A tryptophan on one of the target's helices was the landmark of this site, with an arginine nearby and a mix of polar, charged and aromatic side chains beyond. The target was the L-cystine-binding protein TcyJ, and its partner was a helical minibinder of 72 residues.

The target sequence: MKLALLGRQALMGVMAVALMAGVSAKSFADEGLLKKVKDRGTLLVGLEGTYPPFSYQGDDGKLTGFEVEFAEELAKHLGVKASLKPTKWDGMLASLDSKRIDVVINQVTISDERKKKYDFSTPYTVSGIQALVKKGNESGIKTAADLKDKKVGVGLGTNYEEWLRKNVQGVDIRTYDDDPTKYQDLRVGRIDAILVDRLAALDLVKKTKDTLAVAGEPFSRQEAGVALRKDNQDLLKAVDDAIAAMQKDGTLKALSEKWFGADVTK

The starting binder: MSEEERRRRVLRLLRMLIRLSSFFREVEEEVKRAKDDEEIKEIARRAAIKGPPGNFEADFLLEEVMRIMRED

Predicted complex (target, then binder):
């Protein structure tokens, strides 16, 4: 009677194998997120809408910013429209998990811990630890080693402080409790440089017109990607292909230059 | 180093990070209530996922928590 078992296993095995082999094209395509997006005609995009220049409400109450235009261009490459869903960050990943949105486009850093729970596109922006100096001093800092013997301002207890202590010998580290004091000390020349996020540095340079400048390439590069639920490889590939197309035809660089005055896509 | 001493060092780090983002205020409260080192590590892992999107301070917190938990 062991394979009375045999009858049960053979029946189960033959039925399962026949179904998988004979109609394997069926079980995948009907459940693909890309197909659902295309059939619906919209890509549901989560973003905060409260963080200029990335996503924010303009004076007319409409969402605008780099992330908004990137999302619209991405959706266009998929043959659909972007449907922007303003969401607080603390509920954003729950919205993704519950399928209220298809993707998150919100400067989400690609990290090993996040990749345990989500899939990410290839990067669409690159940030990192950026040196910011008084305008005219930018040639003095090209590499991390150039920070030696400089007075360098960082936020107290930040990863900028930790990175600086670990990676640069002989730097005069000046710690700050608040950003306004740090920026003021740089502006008046009490310190030689500060370390901040690359994209924040570029925005600050733009807002302070002719006062400050970025110096050198970013240290400790950080990549932002489009976040997706796992197991949606059809949509993920389509998003990656769209980003690659935007890189190749210059669309992504043009968006970056419009919003940041520089190419931060690489 | 004792479990209480490790917790105290994690809480000190969190008090500094709170100046950068109010997200860490809630993480601090979770660590205060944590039963042991394993729960503190899990809190840090969740924070590294759920922390601010472009703010890598949550990844930094996780790295420092793991270092503290390994320290002799």
């Amino acid at each position: 009677m062991k394979l009375a078992l045999l009858g049960r296993q053979a029946l189960m095995g033959v039925m399962a194998v026949a179904l998988m082999a004979g109609v394997s094209a069926k079980s995948f395509a009907d459940e693909g997120l890309l197909k659902k997006v295309k059939d619906r005609g919209t890509l549901l995009v989560g973003l905060e809408g409260t963080y200029p220049p990335f996503s924010y409400q303009g004076d007319d109450g409409k969402l605008t910013g780099f992330e908004v235009e990137f999302a619209e261009e991405l959706a266009k490459h998929l043959g659909v429209k972007a449907s922007l869903k303003p969401t607080k960050w603390d509920g954003m990943l729950a919205s993704l998990d519950s399928k209220r949105i298809d993707v998150v486009i919100n400067q989400v850093t690609i990290s090993d811990e996040r990749k345990k729970k989500y899939d990410f596109s290839t990067p669409y922006t690159v940030s990192g630890i950026q040196a910011l100096v008084k305008k005219g001093n930018e040639s003095g800092i090209k590499t991390a080693a150039d920070l030696k013997d400089k007075k360098v301002g960082v936020g107290l207890g930040t990863n900028y402080e930790e990175w600086l202590r670990k990676n640069v010998q002989g730097v005069d580290i000046r710690t700050y409790d608040d950003d306004p004091t740090k920026y003021q000390d740089l502006r008046v020349g009490r310190i030689d440089a500060i370390l901040v996020d690359r994209l924040a540095a570029l925005d600050l340079v733009k807002k302070t017109k002719d006062t400050l400048a970025v110096a050198g390439e970013p240290f400790s590069r950080q990549e932002a990607g489009v976040a997706l639920r796992k197991d949606n490889q059809d949509l993920l590939k389509a998003v990656d292909d769209a980003i690659a197309a935007m890189q190749k035809d210059g669309t992504l660089k043009a968006l970056s230059e419009k919003w940041f005055g520089a190419d931060v896509t690489k | 180093m004792s479990e209480e001493e490790r917790r105290r060092r994690v809480l000190r780090l969190l008090r500094m990070l709170i100046r950068l983002s109010s997200f860490f205020r809630e993480v601090e409260e979770e660590v205060k209530r944590a039963k042991d080192d394993e729960e503190i590590k899990e809190i840090a892992r969740r924070a590294a996922i759920k922390g601010p999107p472009g703010n890598f301070e949550a990844d930094f917190l996780l790295e420092e928590v793991m270092r503290i938990m390994r320290e002799d």

Every structure and binding outcome here was computed, and none was measured.

Let's get our bearings. That tryptophan was the target's W89, and the arginine its R114. Both met the loop between the binder's third and fourth helices. The third helix lay against target E113, and the fourth ran past target N159, E162 and Q222. Each trial made substitutions in the best binder so far, which I'll call the incumbent.

Trial 1 brought R45E, G51A and F56Y, and predicted affinity improved. On the third helix, R45 had rested against target E113, whereas E45 formed a salt bridge with target K116. In the loop, A51 kept the backbone hydrogen bonds to target W89 and R114. On the fourth helix, F56 had touched target N159 and Q222; tyrosine, with its added hydroxyl, hydrogen-bonded to Q107 and lay against S127, L199 and Q222. The whole binder also shifted, so no single substitution could take the credit. All three were carried forward.

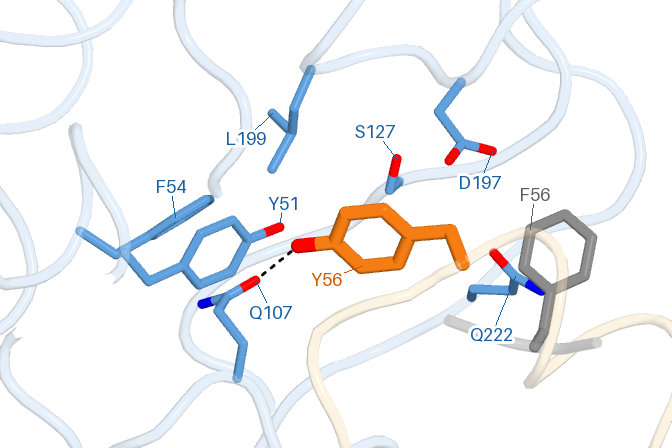
F56Y among target residues including Q107, S127, L199 and Q222, with the old side chain gray, the new one orange and the target's residues blue. Each close-up shows one of several predicted models, with close polar atoms joined by dashes; only those that persist from model to model count as bonds in the text.

Trial 2 set M16R and L61R against the incumbent, and predicted binding was roughly a tie. On the first helix, position 16 gave up its contact with target T158. On the fourth, R61 traded leucine's packing against target N159 for a salt bridge with E162 and a hydrogen bond to the G157 backbone. Other contacts went missing, including binder E64's salt bridge with target K166, so gains and losses may have cancelled. The incumbent stayed.

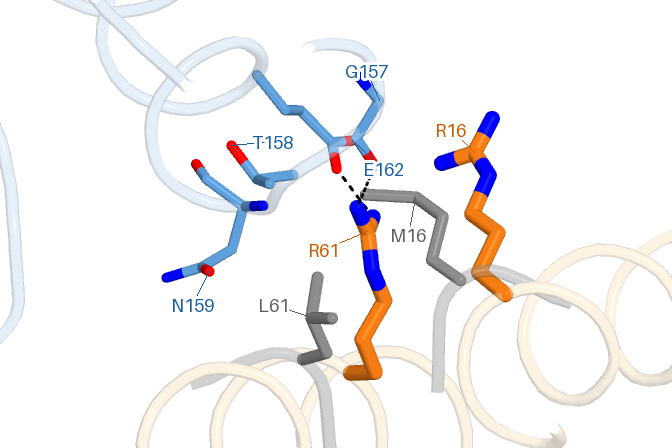
L61R and M16R with target G157, T158, N159 and E162.

In trial 3, M16V, E57Y and E64R were predicted to weaken binding greatly. Binder M16 had touched target T158, E57 had lain against target N159 and Y160, and E64 had paired with target K166, though close to the like-charged E162. The variant could not be placed reliably and was dropped. A bulky ring at 57 or a positive charge facing K166 might have been responsible.

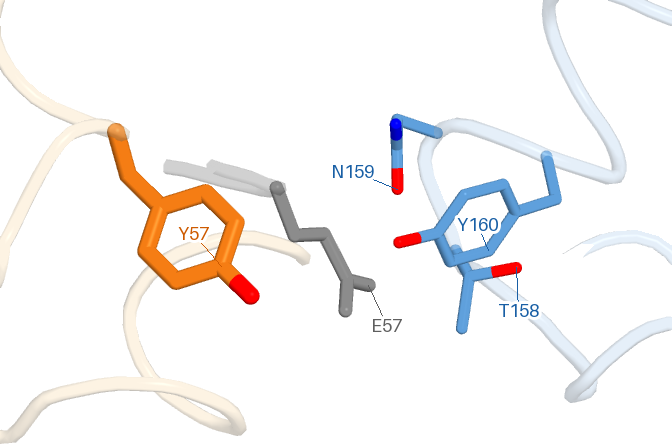
E57Y, laid onto the earlier design's pose, with target T158, N159 and Y160.

With I49L and F60Y, in trial 4, the binder was expected to hold the target far less avidly. On the third helix, I49 had contacted target E113 while its backbone bonded to R114. On the fourth, F60 had nestled among target I129, N159, W163 and S220. No dependable complex emerged to show which substitution mattered, and the pair was set aside.

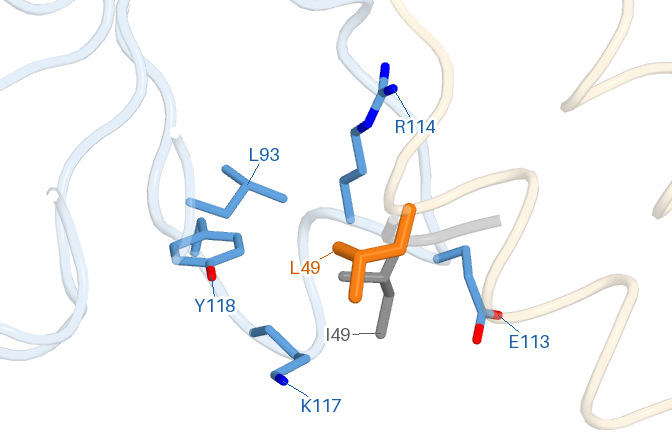
I49L with target L93, E113, R114, K117 and Y118.

Trial 5 took F60Y alone, and predicted affinity rose. Tyrosine kept phenylalanine's neighbours, target I129, N159, W163 and S220, and a ring with a polar tip plausibly suited that partly polar patch. Nearby, binder Y56 lost its hydrogen bond to target Q107 but gained one to the S220 backbone, along with packing against G128 and I129. F60Y joined the incumbent. That pointed back to I49L as the likely trouble in the previous trial, although leucine differs from isoleucine only in its branching.

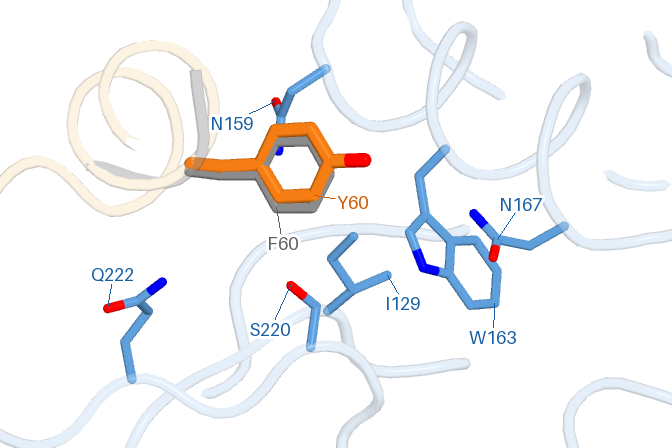
F60Y with target residues including I129, N159, W163 and S220.

Trial 6 compared R19E and Y60R with the incumbent, and the predicted binding advantage went to the incumbent by a wide margin. On the first helix, R19 had hydrogen-bonded to the backbone of target G157, a donor role that glutamate cannot ordinarily fill. Position 60 lost the ring that lay against target W163. With no trustworthy placement, either could have been the cause, and neither was kept.

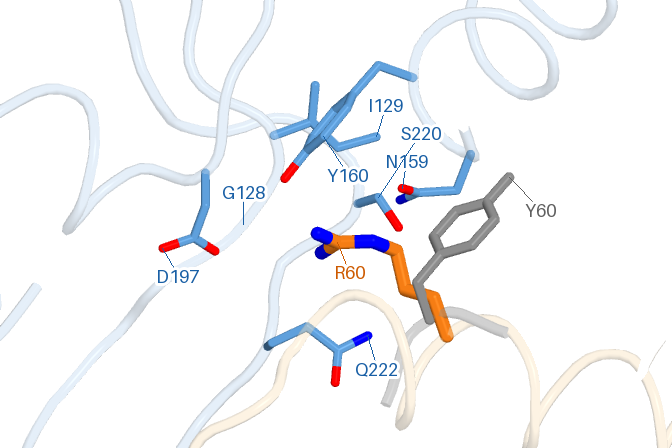
Y60R with target residues including I129, N159, D197 and Q222.

In trial 7, R12N and R70Y weakened the modelled binding. R12, on the first helix, had formed a salt bridge with target E162, and R70, on the fourth, with target E113. Neither neutral replacement found a lasting partner. This suggested that at least one of those charge pairs mattered, and both arginines stayed.

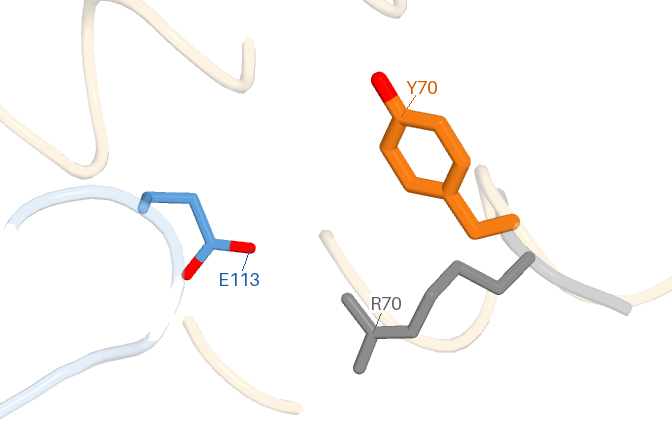
R70Y with target E113.

With P52D and Y60R, in trial 8, the binder was predicted to bind less avidly. In the loop, P52 had rested on target W89, which aspartate only grazed. R60 left target W163 and S220, but made a salt bridge with D197 and hydrogen bonds to N159 and Q222. Binder Y56 also lost the contacts it had gained in trial 5. Apparently the new polar bonds did not repay what was lost, and the incumbent stood.

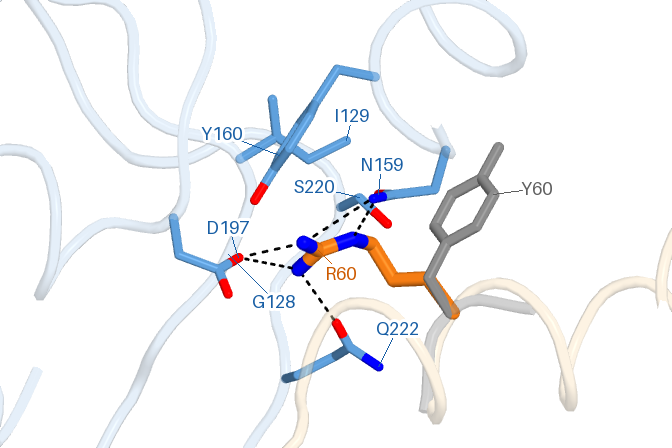
Y60R amid target residues including I129, N159, D197, S220 and Q222.

Trial 9 brought D59K and Y60R, and computed affinity fell sharply. On the fourth helix, D59 had both touched and hydrogen-bonded to target T109. Lysine put a longer, oppositely charged side chain there, just as the neighbouring position lost its ring. No convincing binding arrangement was found, leaving the two effects unresolved, and the variant was discarded.

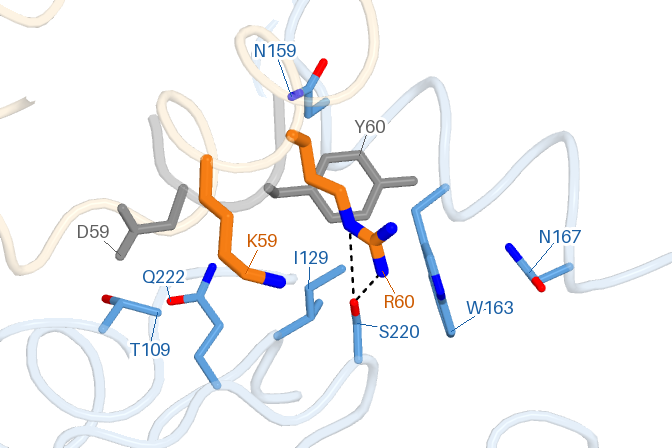
Y60R and D59K with target residues including T109, N159, W163 and S220.

Trial 10 set A51W, D59Y and E63H against the incumbent, and predicted binding strongly favored the incumbent. W51 kept the loop's backbone bonds and added packing against target T109 and R114. Y59 touched target T109 and Q222 but lacked aspartate's hydrogen bond, while H63, a turn along the helix, lost glutamate's bond to Q222. The salt bridges from binder R12 and E45 also disappeared, as did P53's contact with target V108. Perhaps the larger rings disturbed the fit. Nothing was carried forward.

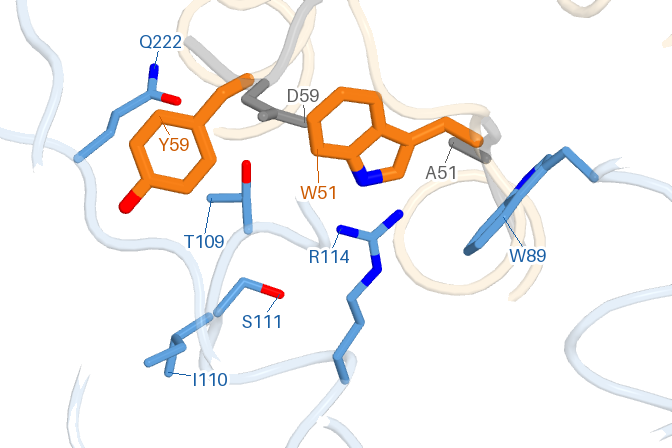
A51W and D59Y with target residues including W89, T109, R114 and Q222.

In trial 11, E28L and E57P strengthened the predicted binding. Position 28, on the second helix, had no persistent target contact before or after. At 57, glutamate had touched target N159 and Y160, and proline kept only N159. So the contacts did not explain the gain. Proline may have steadied the start of the fourth helix, but neither substitution was tested alone. Both entered the incumbent.

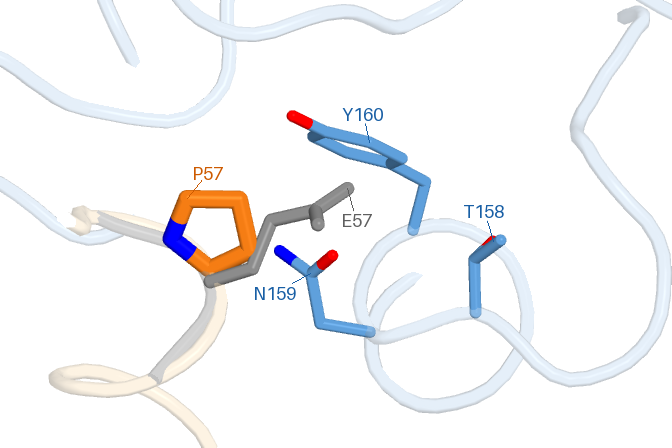
E57P with target T158, N159 and Y160.

With A51L, E64H and R70D, in trial 12, the expected grip on the target was much weaker. Leucine added bulk where binder A51's backbone had bonded to target W89 and R114. Histidine removed the negative partner of target K166, and aspartate put a negative charge where R70 had paired with target E113. Any of these could have hurt, but the variant had no reliable placement to inspect and was dropped.

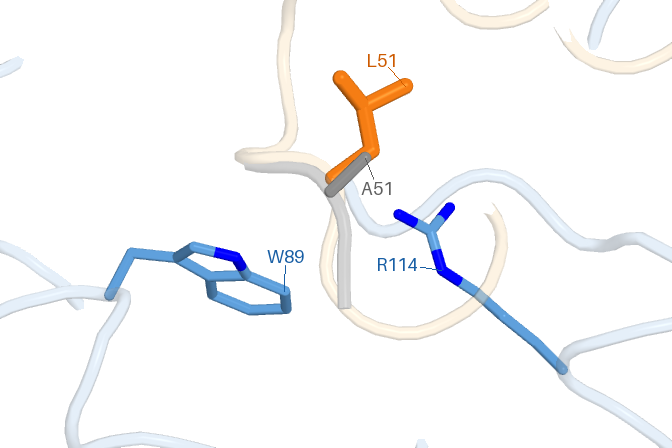
A51L with target W89 and R114.

Trial 13 made a single substitution, P53L, and predicted affinity dropped steeply. This loop proline had sat against target W89 and V108, and with leucine no credible complex formed. Proline is compact and restricts the backbone, so either the fit or the loop's shape may have suffered. The incumbent was retained.

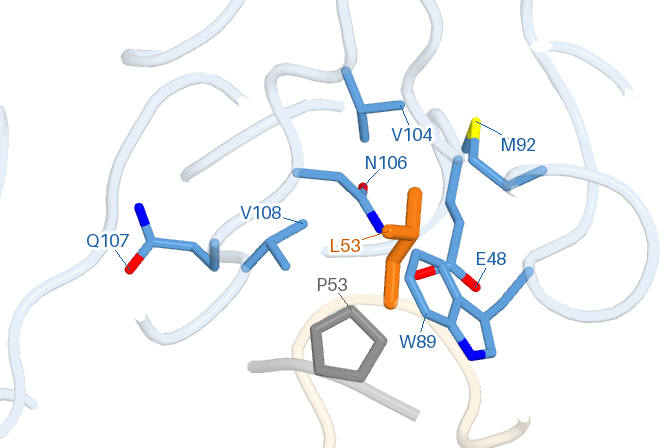
P53L, laid onto the earlier design's pose, with target residues including W89, N106 and V108.

Trial 14 compared P53H with the incumbent, which came out far ahead in predicted binding and stayed. Histidine offered target W89 and V108 a ring, but a flat, polar one without proline's hold on the backbone, and the binder's position became uncertain. An aromatic side chain seemed no substitute.

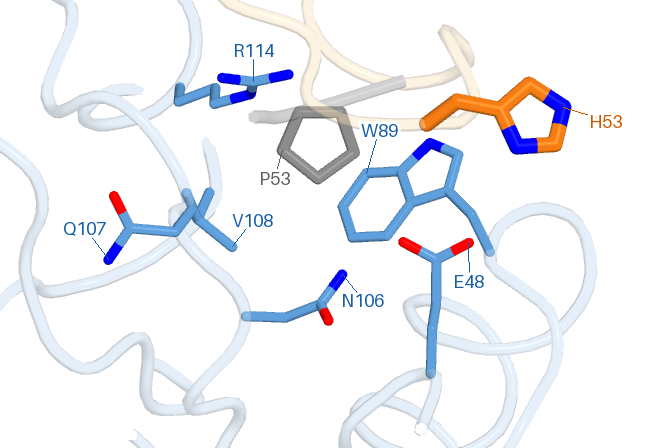
P53H, laid onto the earlier design's pose, with target residues including W89, V108 and R114.

In trial 15, P53M greatly weakened the computed binding. Methionine is hydrophobic and flexible, yet it too gave no dependable fit where proline had met target W89 and V108. Taken together, the three replacements suggested a need for proline's particular geometry, and P53 remained.

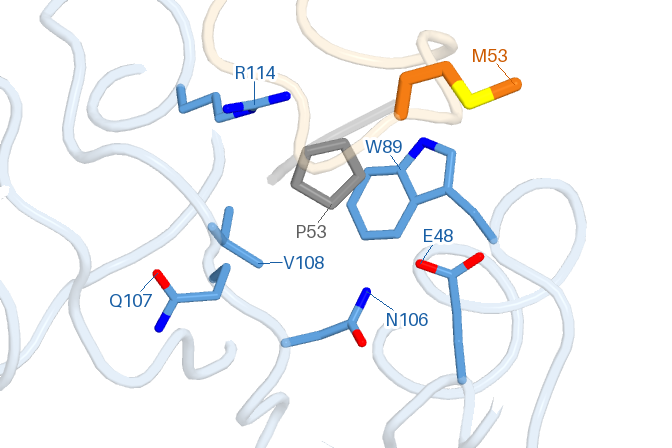
P53M, laid onto the earlier design's pose, with target residues including W89, Q107 and V108.

With Y60R alone, in trial 16, the binder was predicted to bind far less avidly. Tyrosine had lain against target N159, W163 and S220. Arginine hydrogen-bonded to S220 and touched Q222, but abandoned N159 and W163. Here the substitution was isolated, and since every variant carrying it had fallen behind, aromatic packing was probably worth more at this position than added polar bonds. The tyrosine stayed.

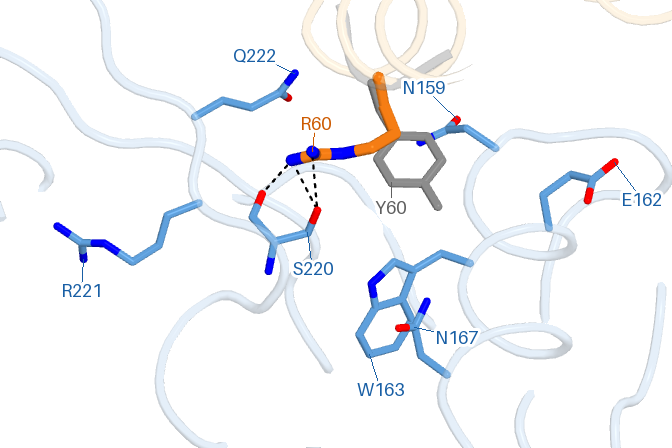
Y60R with target residues including N159, W163, S220 and Q222.

The best design overall was therefore the one from trial 11, carrying E28L, R45E, G51A, F56Y, E57P and F60Y. It was predicted to bind far better than the start, with a confidently modelled interface.

Its sequence: MSEEERRRRVLRLLRMLIRLSSFFREVLEEVKRAKDDEEIKEIAERAAIKAPPGNYPADYLLEEVMRIMRED

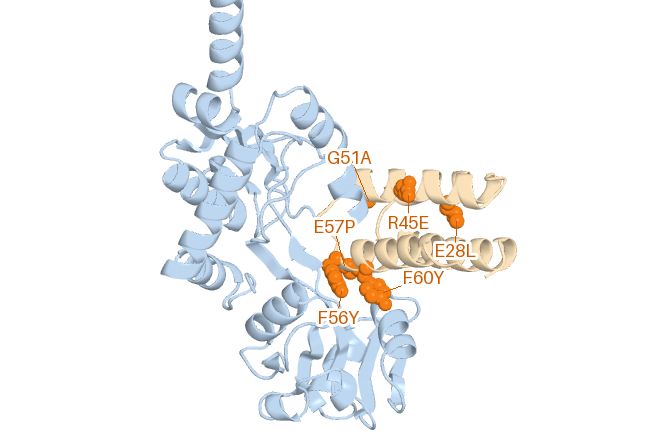
The whole final complex, with the target pale blue, the binder pale orange and the side chains that differ from the start as orange spheres.

So what did this target want from a binder? At target W89, V108 and R114, the predictions favored a compact loop offering backbone hydrogen bonds, with proline at 53 above all. The best design also had isoleucine at 49, alanine at 51 and proline at 52, though these were only ever varied alongside other positions. Along the fourth helix, the predictions favored tyrosine at 60 against target N159, W163 and S220. On less direct evidence, they favored tyrosine at 56, proline at 57, and aspartate at 59 bonding to target T109.

Around that core they favored complementary charges: binder R12 with target E162, E45 with K116, E64 with K166, and R70 with E113. The clearest things to avoid were replacing P53 and putting arginine at 60. More tentatively, the predictions disfavored leucine at 49, bulk at 51 or 59, and stripping away the surrounding salt bridges.